Researcher: The target is a DUF2147 domain-containing protein from Pseudomonadota: MACTKTLVIAISAALLAAPPAFAQGAGEPTGVWLTQSGDARVKVSKCGGGICGVIVGLKEPIDQATGKPQVDDKNPDPALKKRPMIGLPLFSGMQPASPNKWSGQIYNADDGSSYASTVSLAGPDTLRVEGCVGALCGGENWTRVGR

The starting minibinder is: MEWNIYTMIIDKLKEIQETDAFSLEEIADILELIREILKLPPPVKTPKLLKNEKEAKKLFKEVEKEFLEKVKKANQ

Co-folded model of the target and the binder:
Amino acid sequence: MACTKTLVIAISAALLAAPPAFAQGAGEPTGVWLTQSGDARVKVSKCGGGICGVIVGLKEPIDQATGKPQVDDKNPDPALKKRPMIGLPLFSGMQPASPNKWSGQIYNADDGSSYASTVSLAGPDTLRVEGCVGALCGGENWTRVGR
Amino acid sequence: MEWNIYTMIIDKLKEIQETDAFSLEEIADILELIREILKLPPPVKTPKLLKNEKEAKKLFKEVEKEFLEKVKKANQ
Repeated sequence: MACTKTLVIAISAALLAAPPAFAQGAGEPTGVWLTQSGDARVKVSKCGGGICGVIVGLKEPIDQATGKPQVDDKNPDPALKKRPMIGLPLFSGMQPASPNKWSGQIYNADDGSSYASTVSLAGPDTLRVEGCVGALCGGENWTRVGR
Repeated sequence: MEWNIYTMIIDKLKEIQETDAFSLEEIADILELIREILKLPPPVKTPKLLKNEKEAKKLFKEVEKEFLEKVKKANQ
């Protein structure tokens, strides 16, 4: 009597739960982040399959020396020196590198330099931002302050 | 940001001076990178390979001096 071949085989394949779409869900790198010094707020959003970051606020929106809104005056390109600091892109199209990590280029308006960069979620409200020029590296943590 | 190219250069120069973590080849590469960042003219002969610690110290002091002059100008 070969009746014990209860085909229970169909059970296991149906539990291919969607792969962890956690990388695409809520609580990702998107939101508004405060830089470590507290001088700027950066809005991080999805763009082009990666992430973009733009300054959306400043602790000191007015340059004390000029009495005018802060501008990108450390930029080495004279055509860019007068662009407003608020609205300034810091990174454009950083691409996924691994879970919770993106890589690309970041601009630091404090020195006018661009860096090879990684941005990673170190926790739900902590974004680690690192940058290198060759072997010279630095970084800081940003704190979530908004969605 | 709290980090920038000047603090990164300072920290790397200190690390080279205070530790034995780098080979002579690594020191030469790092110091040449700093010169490129500072937009200094290249030396007449490009020393891609340091022969000993004495040459490393000489190049280090040269690059440090050039960096400090650049920082001084930037603060004026």

Modeller: All structures and binding outcomes here are computed, not measured.

Researcher: The first trial makes binder replacements M1->H, I5->Y and M8->W, in a parent sequence with no reliable pose. Is affinity likely to rise or fall?

Modeller: Likely to fall. The variant cannot be placed reliably either, so contacts offer no explanation.

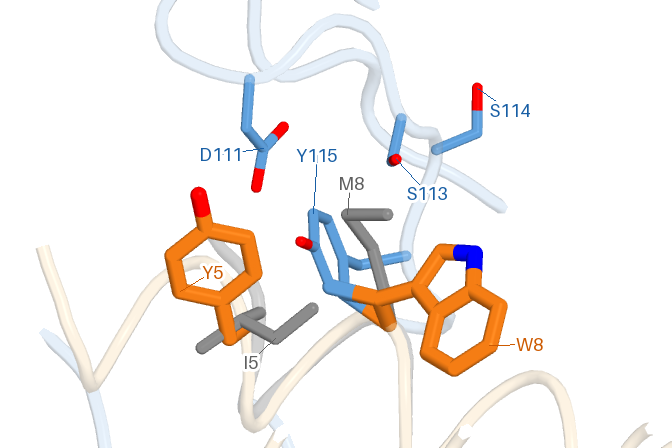
M8->W and I5->Y (old side chains gray, new orange), with target D111, S113 and Y115 in blue. Each close-up shows one of several predicted models, with close polar atoms joined by dashes; a bond that most other predictions lack is treated as absent in the text.

Researcher: Up, down or flat: binding after E2->K, W3->F and M8->I?

Modeller: Predicted flat, and the pose remains uncertain. The parent sequence stays.

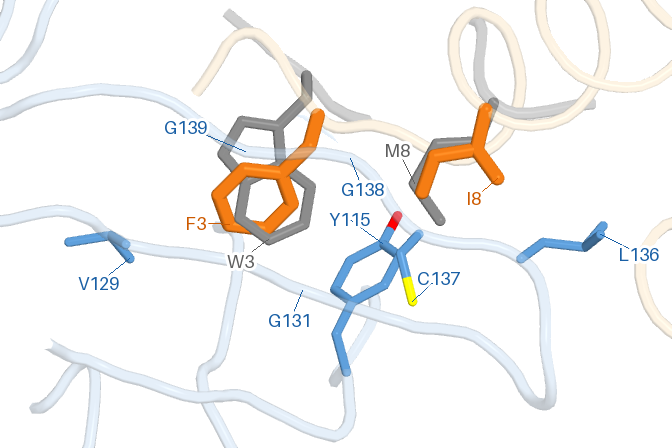
W3->F and M8->I with target Y115, G131 and L136.

Researcher: Will W3->Y, N4->T and K12->R let the binder engage more strongly?

Modeller: No, less strongly by prediction, again without trustworthy contacts to interpret.

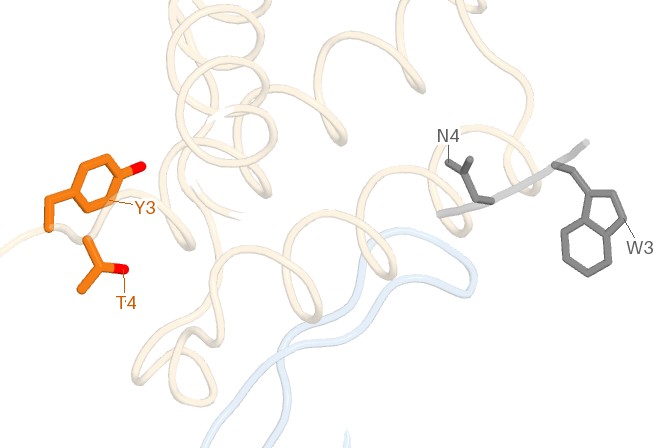
W3->Y and N4->T, with no target residue nearby.

Researcher: Which direction does affinity move with E2->N, W3->S and I5->F?

Modeller: Downward in the model, which still finds no convincing placement.

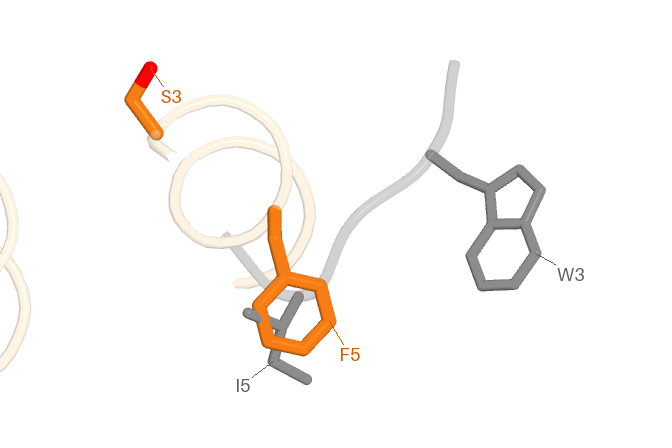
W3->S and I5->F, with no target residue in range.

Researcher: True or false: E2->Y, W3->K and I5->H would favor binding.

Modeller: False; they are predicted to disfavor it. The pose stays unresolved, and so does the cause.

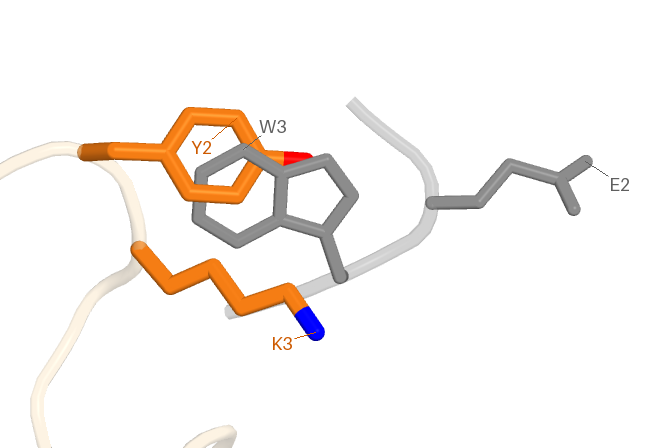
W3->K and E2->Y, with no target residue close by.

Researcher: In the binder's second helix, are I27->T, E32->A and L33->F likely to gain or lose affinity?

Modeller: Likely to gain, and this becomes the parent sequence. A pose emerges with binder F33 against target V133, G134 and L136, while binder T27 and A32 make no lasting contact. The ring plausibly suits that hydrophobic patch, though no replacement is isolated.

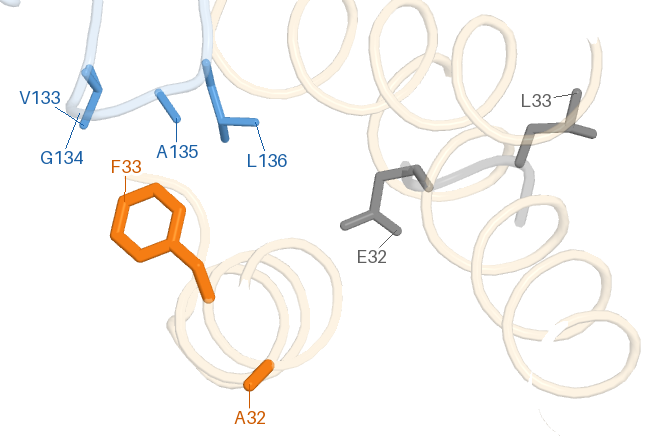
L33->F and E32->A with target V133, G134 and L136.

Researcher: Next come W3->F, P47->K and E53->R. Only W3, in the binder's opening loop, has steady contacts: target I106, Y115, E130, G131 and G138 through E140, plus a backbone hydrogen bond to N108. Up, down or flat?

Modeller: Predicted binding goes far up, and all three carry forward. Binder F3 keeps target Y115, G131, G138, G139 and the N108 bond, and binder M1 gains its own backbone bond to N108. The other two replacements lie outside the interface. A smaller ring may fit better over the glycines, which leave the strand backbone exposed, but the credit cannot be divided.

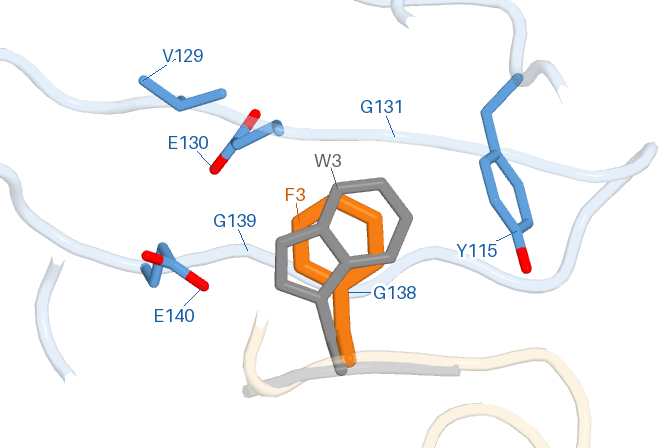
W3->F with target Y115, G131, G138 and G139.

Researcher: Binder M1 rests on target I106, N108 and E140, with backbone bonds to N108 and D110; binder I9 and I37 graze target L136. Will M1->L, I9->V and I37->A strengthen engagement?

Modeller: No, weaker binding is expected. Binder L1 keeps those contacts and adds target W142, V9 still grazes target L136, and A37 loses touch. Trimming two helical side chains might loosen the binder's own packing, but the cause is unclear.

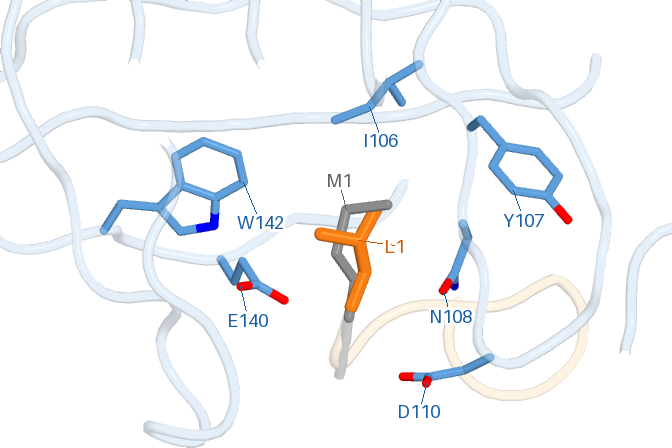
M1->L with target I106, N108 and W142.

Researcher: Binder N4 only brushes target D111 and Y115. Where does affinity move with N4->E?

Modeller: Steeply downward by prediction, and the pose becomes unreliable. The added negative charge may repel target D111, so even a light contact can restrict what fits.

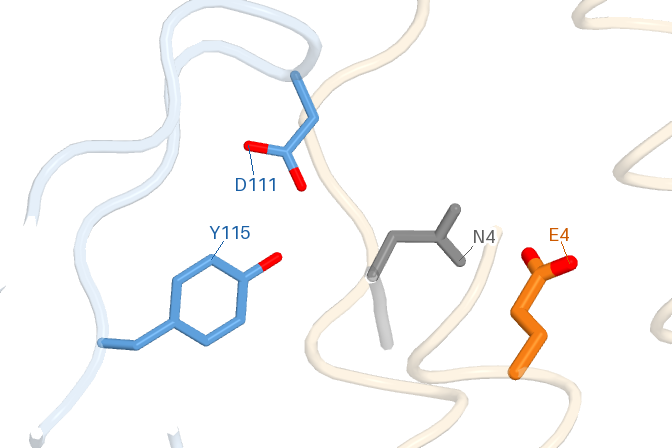
N4->E overlaid on the parent pose, with target D111 and Y115.

Researcher: Binder E2 touches target S37 and has a backbone bond to E140. Binder M8, in the first helix, covers target Y115 and L136 through G138, while binder F33 meets L136. True or false: E2->K, M8->V and F33->V would favor binding.

Modeller: False; modelled binding is far weaker. Binder K2 loses target S37, V8 loses target Y115 and G138, and V33 retains target L136. Binder F3 also slips off target G138. Valine may be too short at position 8, though any of the three could contribute.

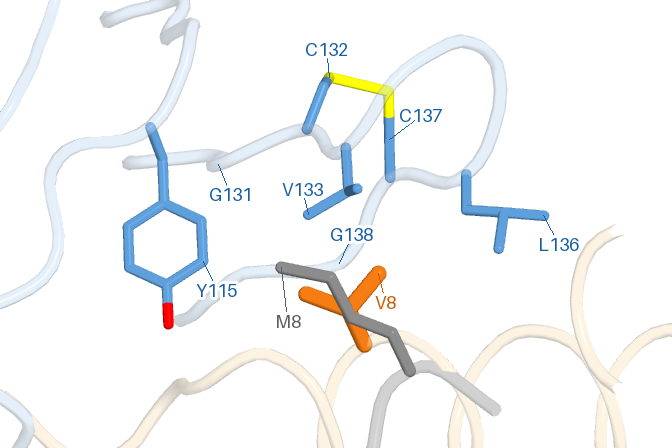
M8->V with target Y115, L136, C137 and G138.

Researcher: Is E2->K alone, beside target S37 and E140, likely to gain or lose affinity?

Modeller: Likely to lose a great deal. The backbone bond survives, and binder F3 and I5 gain contacts, but the target S37 contact goes. Binder V44 and L49 also leave target D111, and binder T46 leaves target K74. Lysine looks attractive near an acidic residue, yet it seems to shift the whole binder.

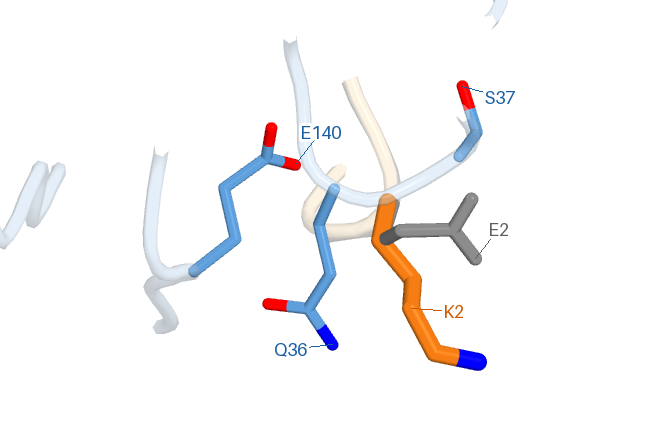
E2->K with target Q36, S37 and E140.

Researcher: At that same position, up, down or flat after E2->L?

Modeller: Far down in predicted binding. Binder L2 moves onto target L90, I106, N108 and W142, while binder M1 leaves I106 and N108 for target A40 and I55. A second hydrophobic side chain may compete for the methionine's site.

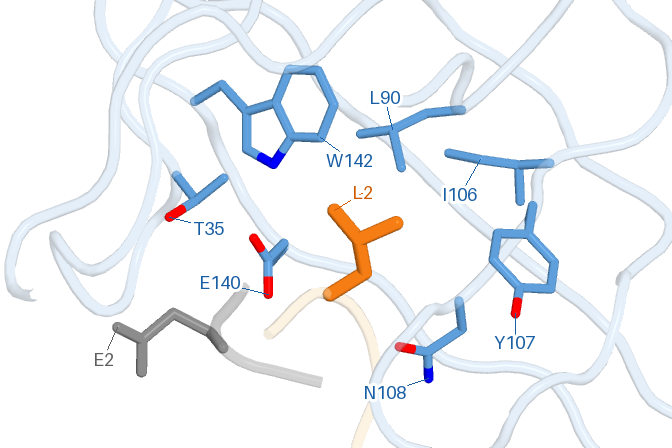
E2->L with target L90, I106, N108 and W142.

Researcher: Binder F33 leans on target L136. Will F33->I give stronger engagement?

Modeller: No, much weaker in the model. Binder I33 still meets target L136, and binder M1 adds target W142, so the contacts do not explain it. Perhaps a flat ring covers the patch better than a branched chain.

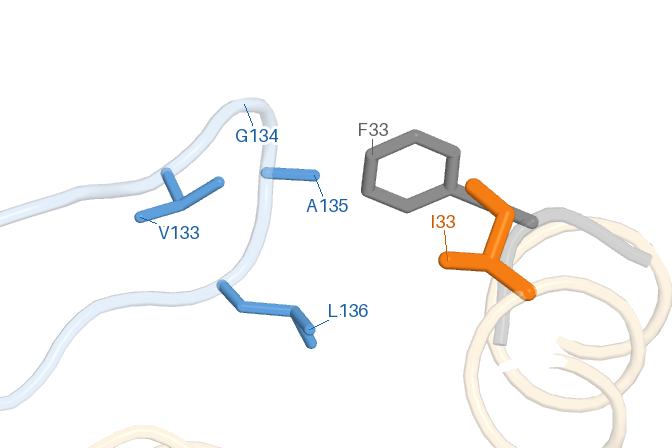
F33->I with target V133 and L136.

Researcher: Binder M1 lies against target I106, N108 and E140, with backbone bonds to N108 and D110. Which way does M1->E move affinity?

Modeller: Sharply downward by prediction, leaving no dependable pose. Glutamate probably suits neither the target's hydrophobic I106 nor its acidic D110 and E140.

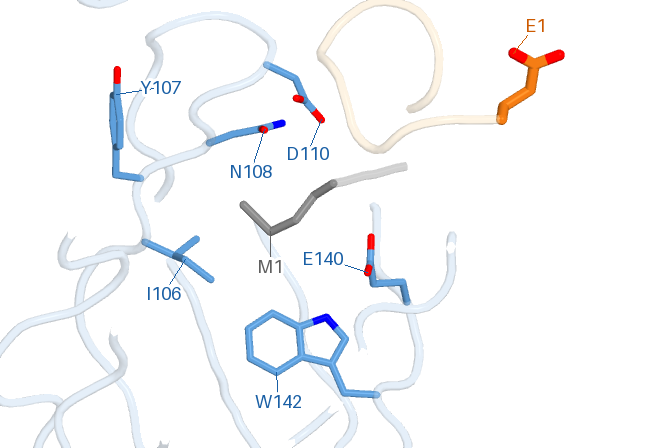
M1->E overlaid on the parent pose, with target I106, D110 and E140.

Researcher: V44, in a binder loop, touches target K74 and D111. True or false: V44->D would favor binding.

Modeller: False; it is predicted to disfavor binding heavily, despite new contacts at the binder's N-terminus. Binder D44 keeps target K74, but both it and binder L49 lose target D111. Repulsion between the aspartates may outweigh any attraction to the lysine.

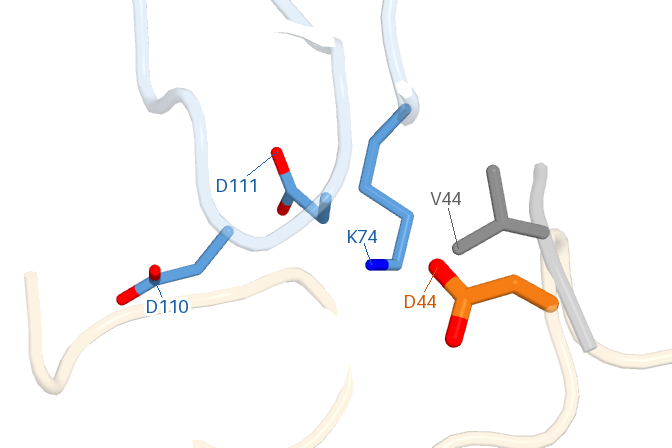
V44->D with target K74, D110 and D111.

Researcher: E62, in the binder's third helix, has no persistent target contact. Is E62->V likely to gain or lose affinity?

Modeller: Likely to gain, and it joins the parent sequence. Binder V62 also stays off the target, but binder M1 adds target W142 and binder E2 hydrogen-bonds to target Q36. The effect is presumably indirect, by a route the contacts do not reveal.

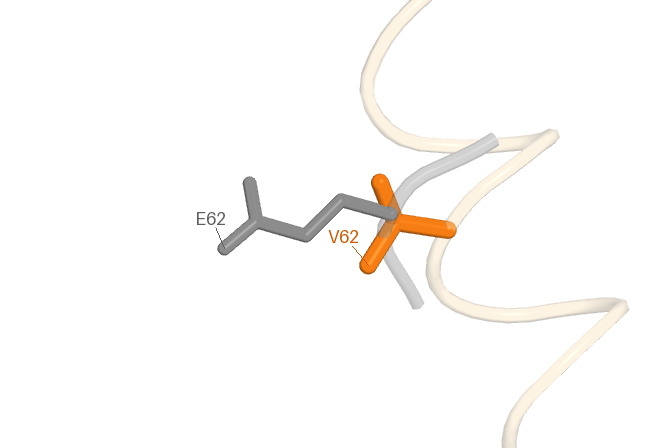
E62->V, with no target residue nearby.

Researcher: Binder I5 meets target V133, K12 meets target L136, and V44 meets target K74 and D111. Up, down or flat after I5->F, K12->I and V44->E?

Modeller: Computed binding goes far down, with no credible pose. Another acid near target D111 is a plausible cause, but the first-helix replacements could also matter.

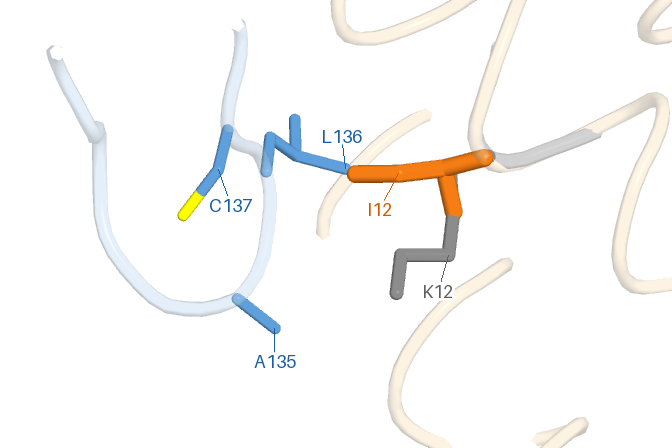
K12->I overlaid on the parent pose, with target A135, L136 and C137.

Researcher: Binder E2 contacts target Q36, S37 and E140, F33 spans target V133 and L136, and V44 sits as before. Will E2->M, F33->L and V44->I strengthen engagement?

Modeller: No, far weaker binding is expected. Binder M2 takes over target I106 and N108 from M1, binder L33 trades target V133 for A135, and binder I44 keeps valine's partners. The resemblance to E2->L suggests a displaced opening loop, though losing the ring may also cost.

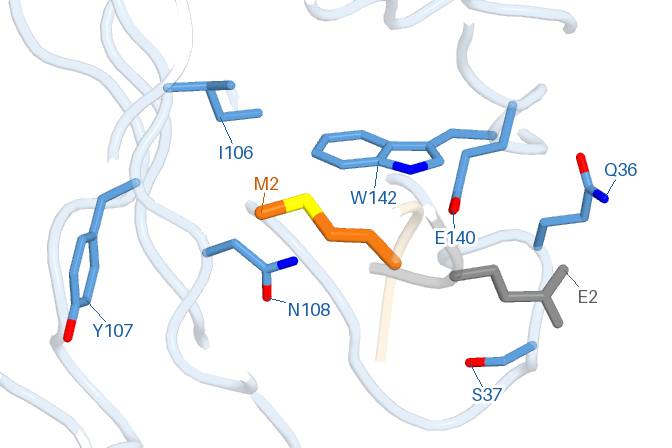
E2->M with target Q36, S37, I106 and N108.

Researcher: Binder F3 covers target Y115 and the glycines, I5 touches target V133, and L49 touches target D111. True or false: F3->R, I5->K and L49->F would favor binding.

Modeller: False; predicted binding drops greatly, and the binder cannot be placed with confidence. Two charges on largely nonpolar surfaces may be responsible, but nothing separates the replacements.

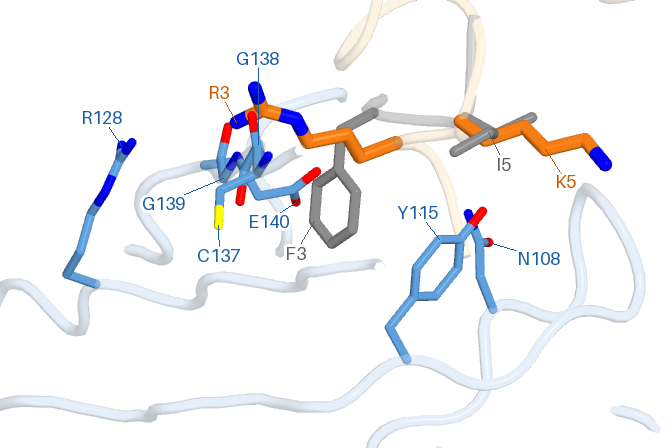
F3->R and I5->K overlaid on the parent pose, with target N108, Y115 and G138.

Researcher: Which design is best overall?

Modeller: The one carrying W3->F, I27->T, E32->A, L33->F, P47->K, E53->R and E62->V. It has a confidently modelled interface and far better predicted binding than the start: MEFNIYTMIIDKLKEIQETDAFSLEETADILAFIREILKLPPPVKTKKLLKNRKEAKKLFKVVEKEFLEKVKKANQ

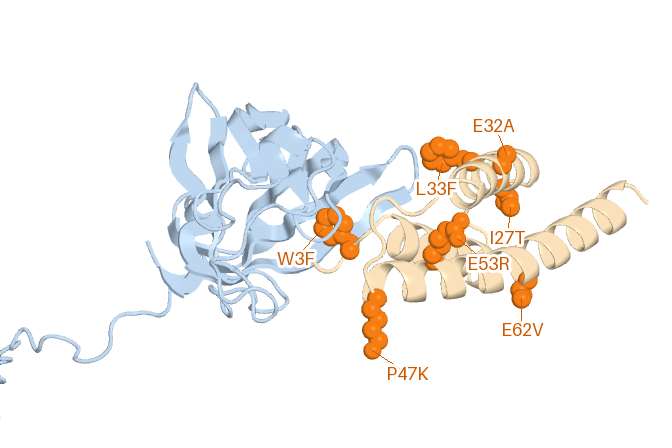
The final complex, with the target pale blue, the binder pale orange and replaced side chains as orange spheres.

Researcher: What does this target want from a binder?

Modeller: The predictions favor an opening loop with backbone bonds to target N108, D110 and E140. Its side chains alternate: hydrophobic M1 on target I106 and W142, polar E2 toward target Q36 and S37, and aromatic F3 over target Y115 and the glycines. The binder's long M8 extends that cover to target L136.

Around target V133 and L136, they favor aromatic F33 on the binder, accompanied by its I5, K12 and I34. At target K74 and D111, the binder offers uncharged V44, T46 and L49. Away from the interface, valine is preferred to glutamate at binder position 62.

They disfavor acids at binder positions 1, 4 and 44, lysine or hydrophobic residues at 2, and isoleucine at 33. Shortening position 8 or charging 3 and 5 also looks unfavorable, though that evidence comes only from combined replacements.